Q: A lone phenylalanine sits on a helix at this site, among methionines and beside a serine-rich loop. The target is a PTS EIIA type-4 domain-containing protein from Erysipelotrichaceae, and the binder is an antibody Fv.

Target: MIGILIIGHGHLPSGFKSALEVIMGNQPHVYTVDFPSTDTATELQKNLDEAYVCMKDYEHVIVFADLLSGSPFNAAIMKAMQEEKYHVFYGCNLGMLLDTAVKVSMEEDIDTILAQVSTIGKEQVGMFTASASEDDPFDD

Starting Fv: VH: EVKLLESGPGLVAPSESLSITCTISGFSDTGQIISWIRQPPGKGLEWLGVIWFGDLTFFNSLFKSRLSITRDNSKSQVFLEMDSLQTDDTAMYYCAKVDAADVLKYWGQGTSVTVSS VL: EIVMTQSPKFMSTSIGDRVNITCKATQNDGLPVTWYQQKPGQSPQALIFLTQFRLTGVPARFTGSGSGTDFTLTINNVKSEDLADYFCLQADFDSATFGSGTKLEIK

Backbone model:
């Protein structure tokens, strides 16, 4: 129904899938394309084309790129400009991937999922700030 | 609206250094990706370098030994410095904001620098 | 180090003509091209990104094509306001190279 494709520099995409699988178990509709220093943009495009073939039967594919520029994002945007079923996000984190993977497994509506991805991603980034915590002030 | 404005010295003597300021306004966040480009009179565009968020910089290899790009986010300013100027460094100098797909979408009007004794 | 060579360097054309400007890279890194227009006395403006897609507000008479090392900007039905210099650009996150440039004049 809906597929997920993670792309980015180095082994970041396969690392994200590895983390998802620790938390959620097997993720057969999550695909990844790494871009290690040994690959050129031409090899990246070839690997992406192979992933697109593997995902041809999905009605929608949500693509998560690491950065808003660079070869992974640029290649994904090129595909999305040619085919409406590809939906591209950048600035990926594990929280937004987890949320999206759950919603895909629950067969939620694509438009509902797409409307929430960026908001959830931003909510999952922050700095811990210790509030004044209260030991039980009435024990004594 | 996004606006970029270059401010530079105009005239510089040979062997001296150049410092140009790009002032950026019209957006709500900091850490913009800013590229520097120059254009010698009557000639084409030359990409000089780029500064990313986190002050990560990359330079054209032909100019790398002479260039520095730095940022002051509190002032929304990016600075280009170039050492050891010669007369063939005479050019219009531009800053531009890098947008999605590596597009240089917003350009300043440029500042003219003449290297002359 | 990539060199981007444009052809022709200079072109004089008539209103209504079709113009092709080519950009050739010395090596195929799989990178797309962005095309820029620079009217006299102005800063460059982007026309085409990712080799073939127009930016918002760019007239449909501008089209981009190509792959590998060979890229083309086509201007159909040239108008007087198309008098400009045209540049291709290949860029990645850490590098960029402009083409040598093409000056288009209108007869």
């Amino acid at each position: 129904m809906i597929g997920i494709l993670i792309i980015g520099h180095g082994h970041l995409p396969s690392g994200f899938k590895s983390a998802l699988e620790v938390i959620m178990g097997n993720q057969p509709h999550v695909y990844t394309v790494d871009f290690p220093s040994t690959d050129t943009a031409t090899e990246l495009q070839k690997n992406l084309d192979e992933a697109y073939v593997c995902m041809k039967d999905y009605e929608h594919v949500i693509v998560f790129a690491d950065l808003l520029s660079g070869s992974p994002f640029n290649a994904a945007i090129m595909k999305a400009m040619q085919e409406e079923k590809y939906h591209v996000f950048y600035g990926c984190n594990l929280g937004m991937l987890l949320d999206t993977a759950v919603k895909v497994s629950m067969e939620e509506d694509i438009d509902t999922i797409l409307a929430q991805v960026s908001t959830i991603g931003k909510e999952q980034v922050g700095m811990f700030t210790a509030s004044a915590s209260e030991d039980d002030p009435f024990d004594d | 609206e996004v606006k970029l404005l270059e401010s530079g010295p105009g005239l510089v003597a040979p062997s001296e250094s150049l410092s140009i300021t790009c002032t950026i306004s019209g957006f709500s966040d900091t850490g913009q990706i800013i590229s520097w480009i120059r254009q010698p009179p009557g000639k084409g565009l030359e990409w000089l370098g780029v500064i990313w968020f986190g002050d990560l910089t990359f330079f054209n290899s032909l100019f790398k030994s002479r260039l520095s790009i730095t940022r002051d986010n509190s002032k929304s300013q990016v600075f280009l410095e170039m050492d050891s100027l010669q007369t063939d460094d005479t050019a219009m100098y531009y800053c531009a904001k890098v947008d999605a797909a590596d597009v240089l979408k917003y350009w300043g009007q440029g500042t003219s620098v003449t290297v002359s004794s | 180090e990539i060199v981007m060579t444009q052809s022709p360097k200079f072109m004089s054309t008539s209103i209504g003509d079709r113009v092709n400007i080519t950009c050739k890279a010395t090596q195929n890194d799989g990178l797309p091209v962005t095309w820029y227009q620079q009217k006299p006395g102005q800063s460059p403006q982007a026309l085409i990104f990712l080799t073939q897609f127009r930016l918002t507000g760019v007239p449909a008479r501008f089209t981009g094509s190509g792959s590998g090392t060979d890229f083309t900007l086509t201007i159909n039905n040239v108008k007087s306001e198309d008098l400009a210099d045209y540049f291709c650009l290949q860029a990645d996150f850490d590098s960029a190279t402009f083409g040598s440039g093409t000056k288009l004049e209108i007869k």

How do they meet?

A: The structures and binding outcomes here are all computed predictions, not assay measurements. Numbering runs sequentially along each chain. Heavy-chain A100 rests against that phenylalanine, target F73. Heavy-chain W52 lies against target S69, and heavy-chain D102 hydrogen-bonds to S69 and N74. Light-chain L50 and F53 cover the target helix from N74 to M81.

Q: Assess whether heavy-chain D102N with light-chain L50M damages binding. D102 makes those hydrogen bonds from CDR-H3, and L50, in CDR-L2, contacts target N74, I77 and M78.

A: It does; predicted binding suffers, and no reliable pose emerges. Losing the charge may weaken the hydrogen bonds, or flexible methionine may fit less snugly than leucine. Either mutation could be responsible.

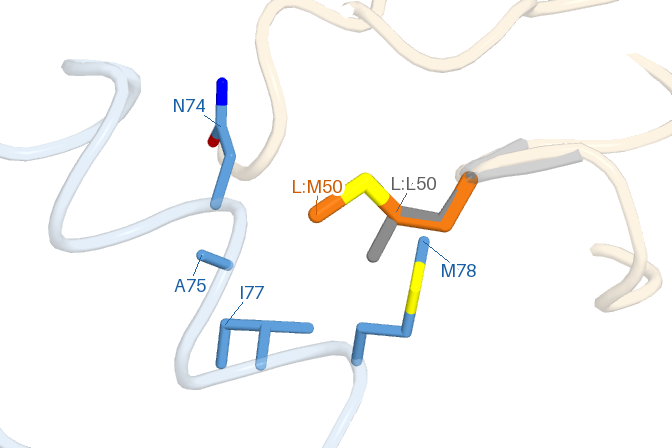
Light-chain L50M near target N74, A75, I77 and M78, with the old side chain gray, the new one orange and target residues blue. In every panel, a dashed line is a polar contact in that particular model; some don't hold up in repeat predictions, and the text doesn't count them.

Q: Heavy-chain A101, in CDR-H3, grazes target L68, F73 and N74. Would the A101I variant bind less well than the parent?

A: Yes, less well, the prediction says. Its placement is uncertain, but a bulky, branched side chain probably lacks room here.

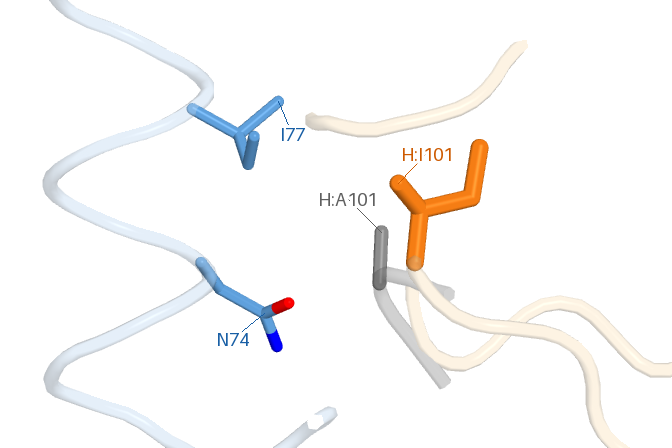
Heavy-chain A101I beside target N74 and I77.

Q: In CDR-L1, light-chain G30 brushes target A41 and T42, and L31 brushes S71. True or false: the G30Y and L31Q variant binds less tightly than the parent.

A: True, it is predicted to bind less tightly. With no dependable pose, a crowding ring at 30 and a loss of hydrophobic surface at 31 are both possible causes.

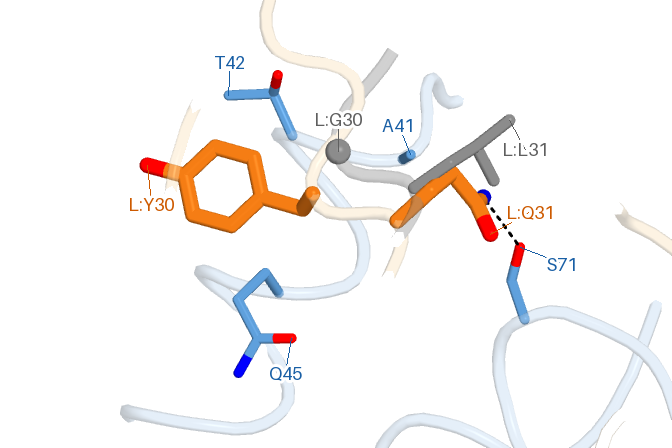
Light-chain G30Y and L31Q with target A41, T42, Q45 and S71.

Q: Light-chain F93, in CDR-L3, lightly touches target H9 and G70. Should I expect F93Y to boost binding?

A: No, expect no change. Tyrosine skims H9 and S69, and heavy-chain W52 gains contact with target L67. The added hydroxyl seems to find no useful partner, and the parent stays.

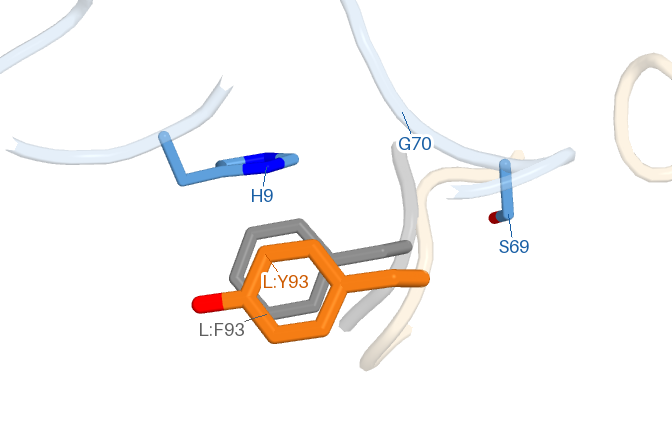
Light-chain F93Y near target H9, S69 and G70.

Q: Assess whether light-chain G30H with F49A damages binding. G30 is at the edge of target A41 and T42, and framework residue F49 just reaches M81.

A: It does; modelled binding falls, with no convincing pose. Histidine may crowd position 30, or removing the phenylalanine may leave the neighbouring CDR-L2 unsupported.

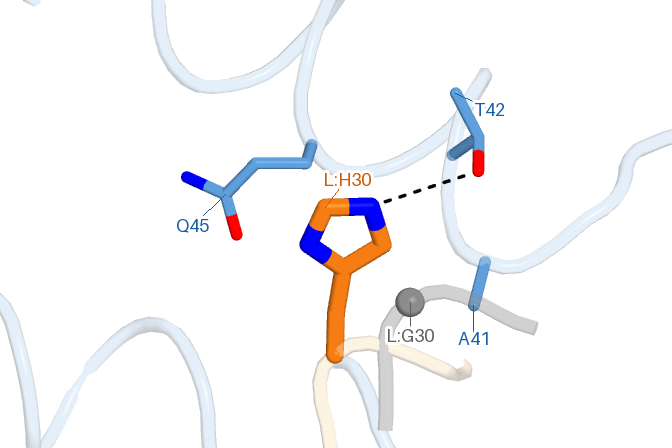
Light-chain G30H beside target A41, T42 and Q45.

Q: Heavy-chain D99 grazes target L68, and light-chain D92 grazes G70 and S71. Would a variant with D99L and D92N bind less well than the parent?

A: No, about as well in the prediction. Both new residues stay peripheral. Heavy-chain W52 and A100 gain contact with L68, and the light-chain F93 backbone hydrogen-bonds to S69, but heavy-chain D102 loses its bond to N74. These shifts may cancel, and neither mutation is kept.

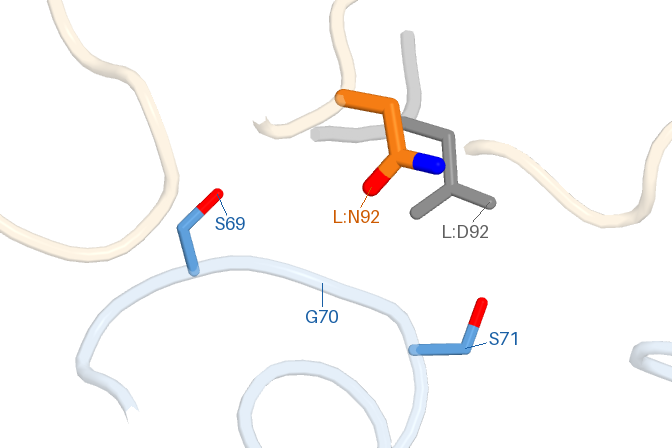
Light-chain D92N near target S69, G70 and S71.

Q: True or false: heavy-chain D99V alone, at that same marginal contact with target L68, binds less tightly than the parent.

A: True, by prediction, and the pose is unresolved. The contacts don't explain it. Valine branches close to the backbone, unlike aspartate or leucine, and might distort CDR-H3.

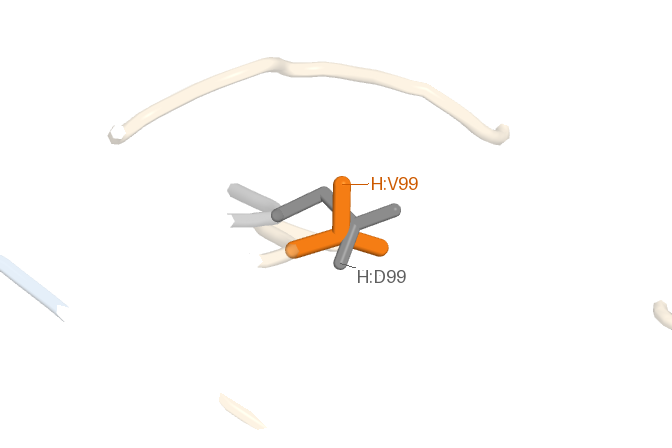
Heavy-chain D99V, with no target residue close enough to draw.

Q: Light-chain F53, in CDR-L2, lies against target M78 and M81. Should I expect F53W to boost binding?

A: No, expect a decline. The variant has no trustworthy pose. Methionines pair well with aromatic rings, but tryptophan may be too large for this spot.

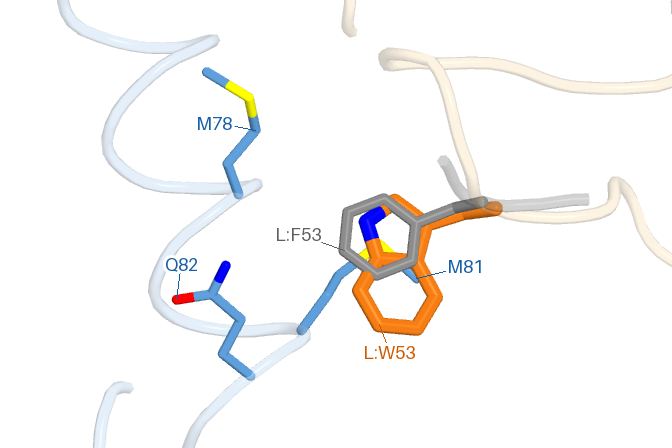
Light-chain F53W with target M78, M81 and Q82.

Q: Assess whether heavy-chain A101G damages binding. The alanine makes only glancing contact with target L68, F73 and N74.

A: It doesn't; predicted binding improves, and this becomes the parent. Glycine skims F73, N74 and I77. Heavy-chain D102 gains a hydrogen bond to the target G70 backbone, heavy-chain W52 meets L67, and light-chain D29 forms a backbone-to-backbone bond with A41. Dropping the methyl probably lets the loop settle better.

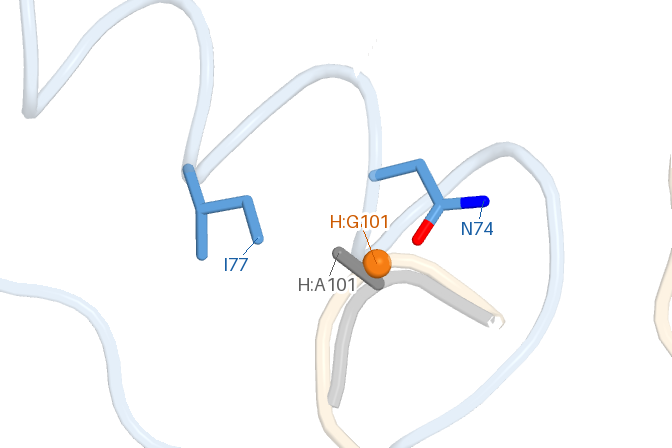
Heavy-chain A101G beside target N74 and I77.

Q: Heavy-chain G101 now skims target F73, N74 and I77. Would the G101K variant bind less well than the parent?

A: Yes, the model has it binding less well, without a settled pose. Lysine would bring length and charge into a partly hydrophobic spot. Together with isoleucine, it suggests space here is tight.

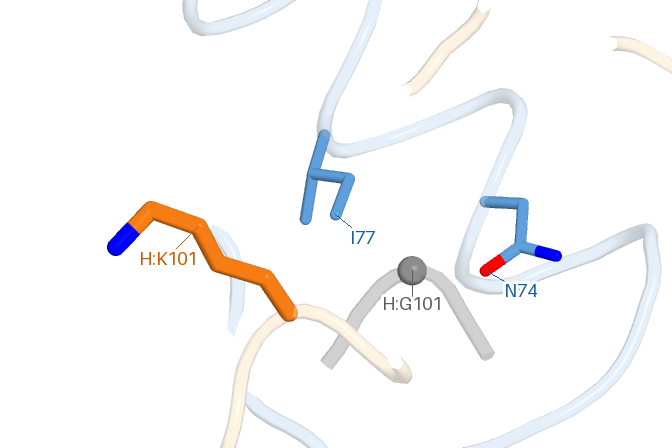
Heavy-chain G101K, laid onto the parent's pose, near target N74 and I77.

Q: Light-chain G30 now hydrogen-bonds through its backbone to target T42, while P32 has no steady target contact. True or false: the G30I and P32Q variant binds less tightly than the parent.

A: False; it is predicted to bind far more tightly and becomes the parent. Yet I30 only brushes A41, and Q32 only brushes N74 and M78. Between them, light-chain L31 now nestles against S71, N74 and A75, though light-chain D29 loses its bond to A41 and light-chain F53 its contact with M78. Replacing glycine and proline plausibly reshapes CDR-L1 to seat the leucine, but neither mutation can be credited alone.

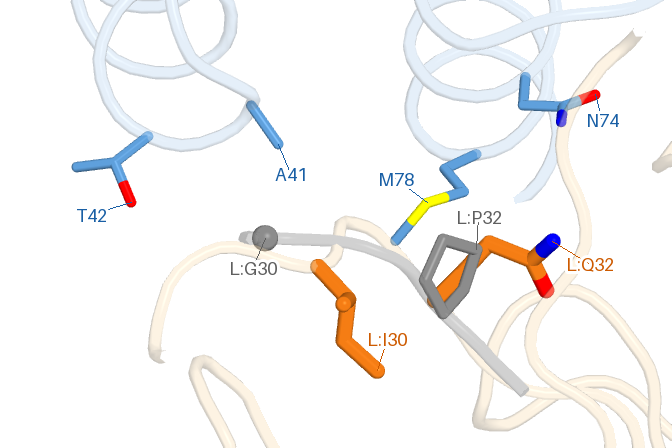
Light-chain G30I and P32Q with target A41, T42, N74 and M78.

Q: Heavy-chain A100 rests against target F73. Should I expect A100I to boost binding?

A: No, expect no change. Isoleucine meets the same ring, apparently fitting without adding much. The parent stays.

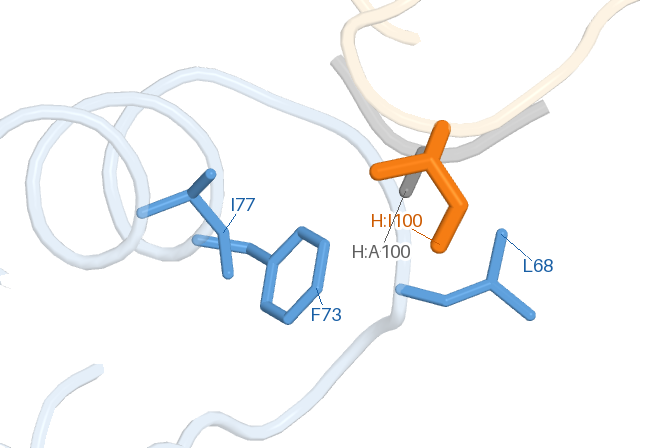
Heavy-chain A100I near target L68, F73 and I77.

Q: Assess whether light-chain L31D with F93Y damages binding. L31 sits against target S71, N74, A75 and M78, and F93 against S69 and G70.

A: It does; computed binding suffers. D31 hydrogen-bonds to S71 but gives up the leucine's packing, and light-chain D92 loses its bonds to S71. Y93 contacts H9 and S69, with a backbone bond to the latter. Since F93Y is neutral on an earlier parent, the likelier cause is putting a charge where leucine fits.

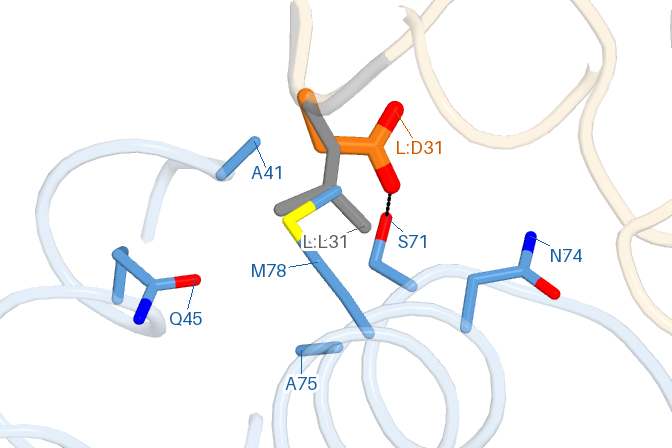
Light-chain L31D with target A41, Q45, S71, N74, A75 and M78.

Q: From those same contacts, would a light-chain L31R and F93W variant bind less well than the parent?

A: Yes, far less well, as predicted. R31 leaves the leucine's patch for target A41 and Q45, while W93 stays against S69 and G70. Light-chain D29 gains bonds to the A41 and T42 backbones, but heavy-chain D102 loses its bond to G70 and light-chain D92 one to S71. The vacated patch is a plausible cause, though tryptophan's bulk may contribute.

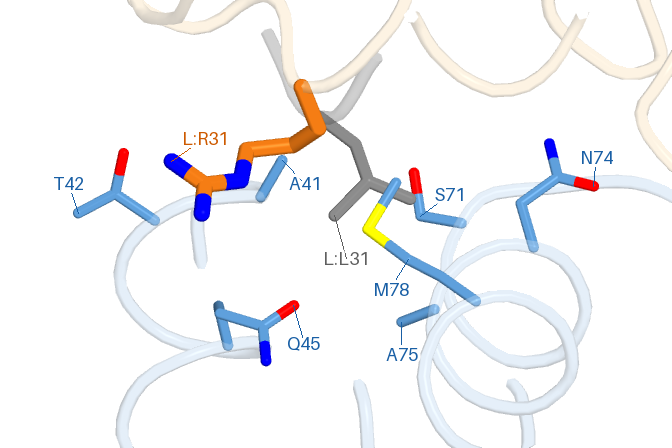
Light-chain L31R with target A41, T42, Q45, S71, N74, A75 and M78.

Q: Heavy-chain A100 contacts target F73, and light-chain F93 contacts S69 and G70. True or false: combining A100I and F93I gives less tight binding than the parent.

A: False; predicted binding is tighter, making this the parent. I100 reaches L68 as well as F73, and I93 keeps S69 and G70. Light-chain D29 gains contact with T42 and light-chain F53 regains M78, while heavy-chain D102 and light-chain D92 lose bonds to the G70 and S71 backbones, respectively. A100I alone is neutral, so F93I seems to matter, by itself or in partnership. A smaller side chain may suit this loop better than a ring.

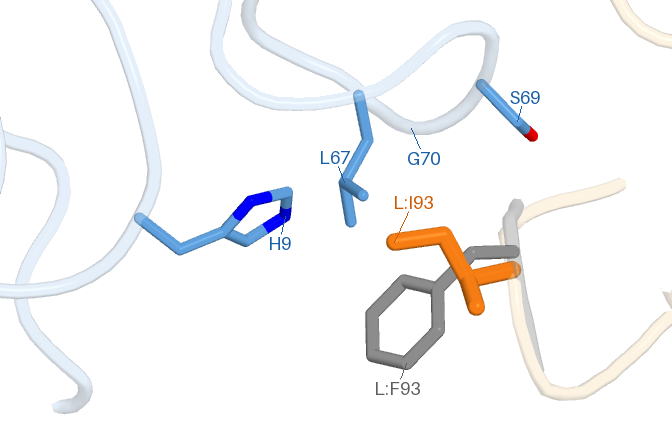
Light-chain F93I near target H9, L67, S69 and G70.

Q: Heavy-chain F53, in CDR-H2, has no steady target contact, and light-chain L31 still meets S71, N74, A75 and M78. Should I expect heavy-chain F53S with light-chain L31I to boost binding?

A: No, expect no change. S53 also stays clear of the target. I31 keeps S71, N74 and A75 and trades M78 for A41 and L44, while light-chain D29 bonds to the A41 backbone. A similar hydrophobic residue seems to serve equally, and neither mutation is kept.

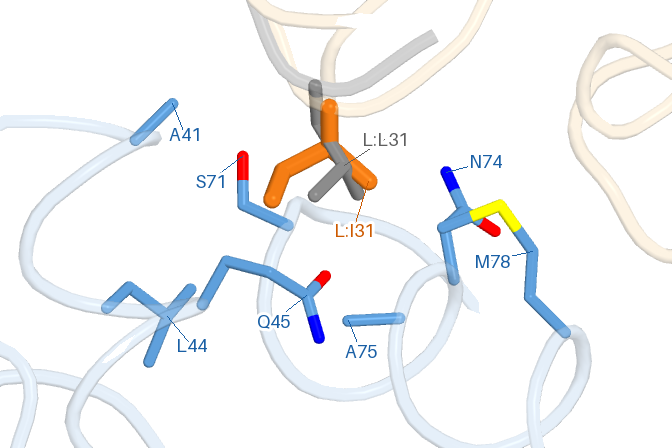
Light-chain L31I with target A41, L44, Q45, S71, N74, A75 and M78.

Q: Which design comes out best?

A: The one carrying heavy-chain A100I and A101G with light-chain G30I, P32Q and F93I. It is predicted to bind far better than the start, with a confidently modelled interface.

Best design: VH: EVKLLESGPGLVAPSESLSITCTISGFSDTGQIISWIRQPPGKGLEWLGVIWFGDLTFFNSLFKSRLSITRDNSKSQVFLEMDSLQTDDTAMYYCAKVDIGDVLKYWGQGTSVTVSS VL: EIVMTQSPKFMSTSIGDRVNITCKATQNDILQVTWYQQKPGQSPQALIFLTQFRLTGVPARFTGSGSGTDFTLTINNVKSEDLADYFCLQADIDSATFGSGTKLEIK

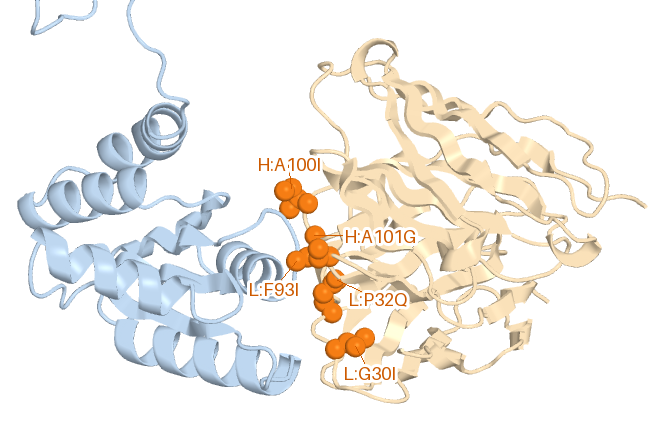
The whole final complex, with the target pale blue, the binder pale orange and side chains that differ from the start as orange spheres.

Q: What does this target want from a binder?

A: The predictions favor mostly medium-sized hydrophobic side chains. Light-chain 31 suits leucine or isoleucine against target S71, N74 and A75, in a loop carrying I30 and Q32. Light-chain F49, L50 and F53 cover the helix from N74 to M81. Isoleucines at heavy-chain 100 and light-chain 93 meet L68 and F73, and S69 and G70, respectively, with heavy-chain W52 also against S69. Hydrogen bonds come from aspartates: heavy-chain D102 to S69 and N74, and light-chain D29 to T42. Heavy-chain 101 does best as glycine.

The predictions disfavor bulk at heavy-chain 101, valine at heavy-chain 99 and tryptophan at light-chain 53. Less certainly, because these come paired with other mutations, they argue against rings at light-chain 30 and polar or charged residues at light-chain 31.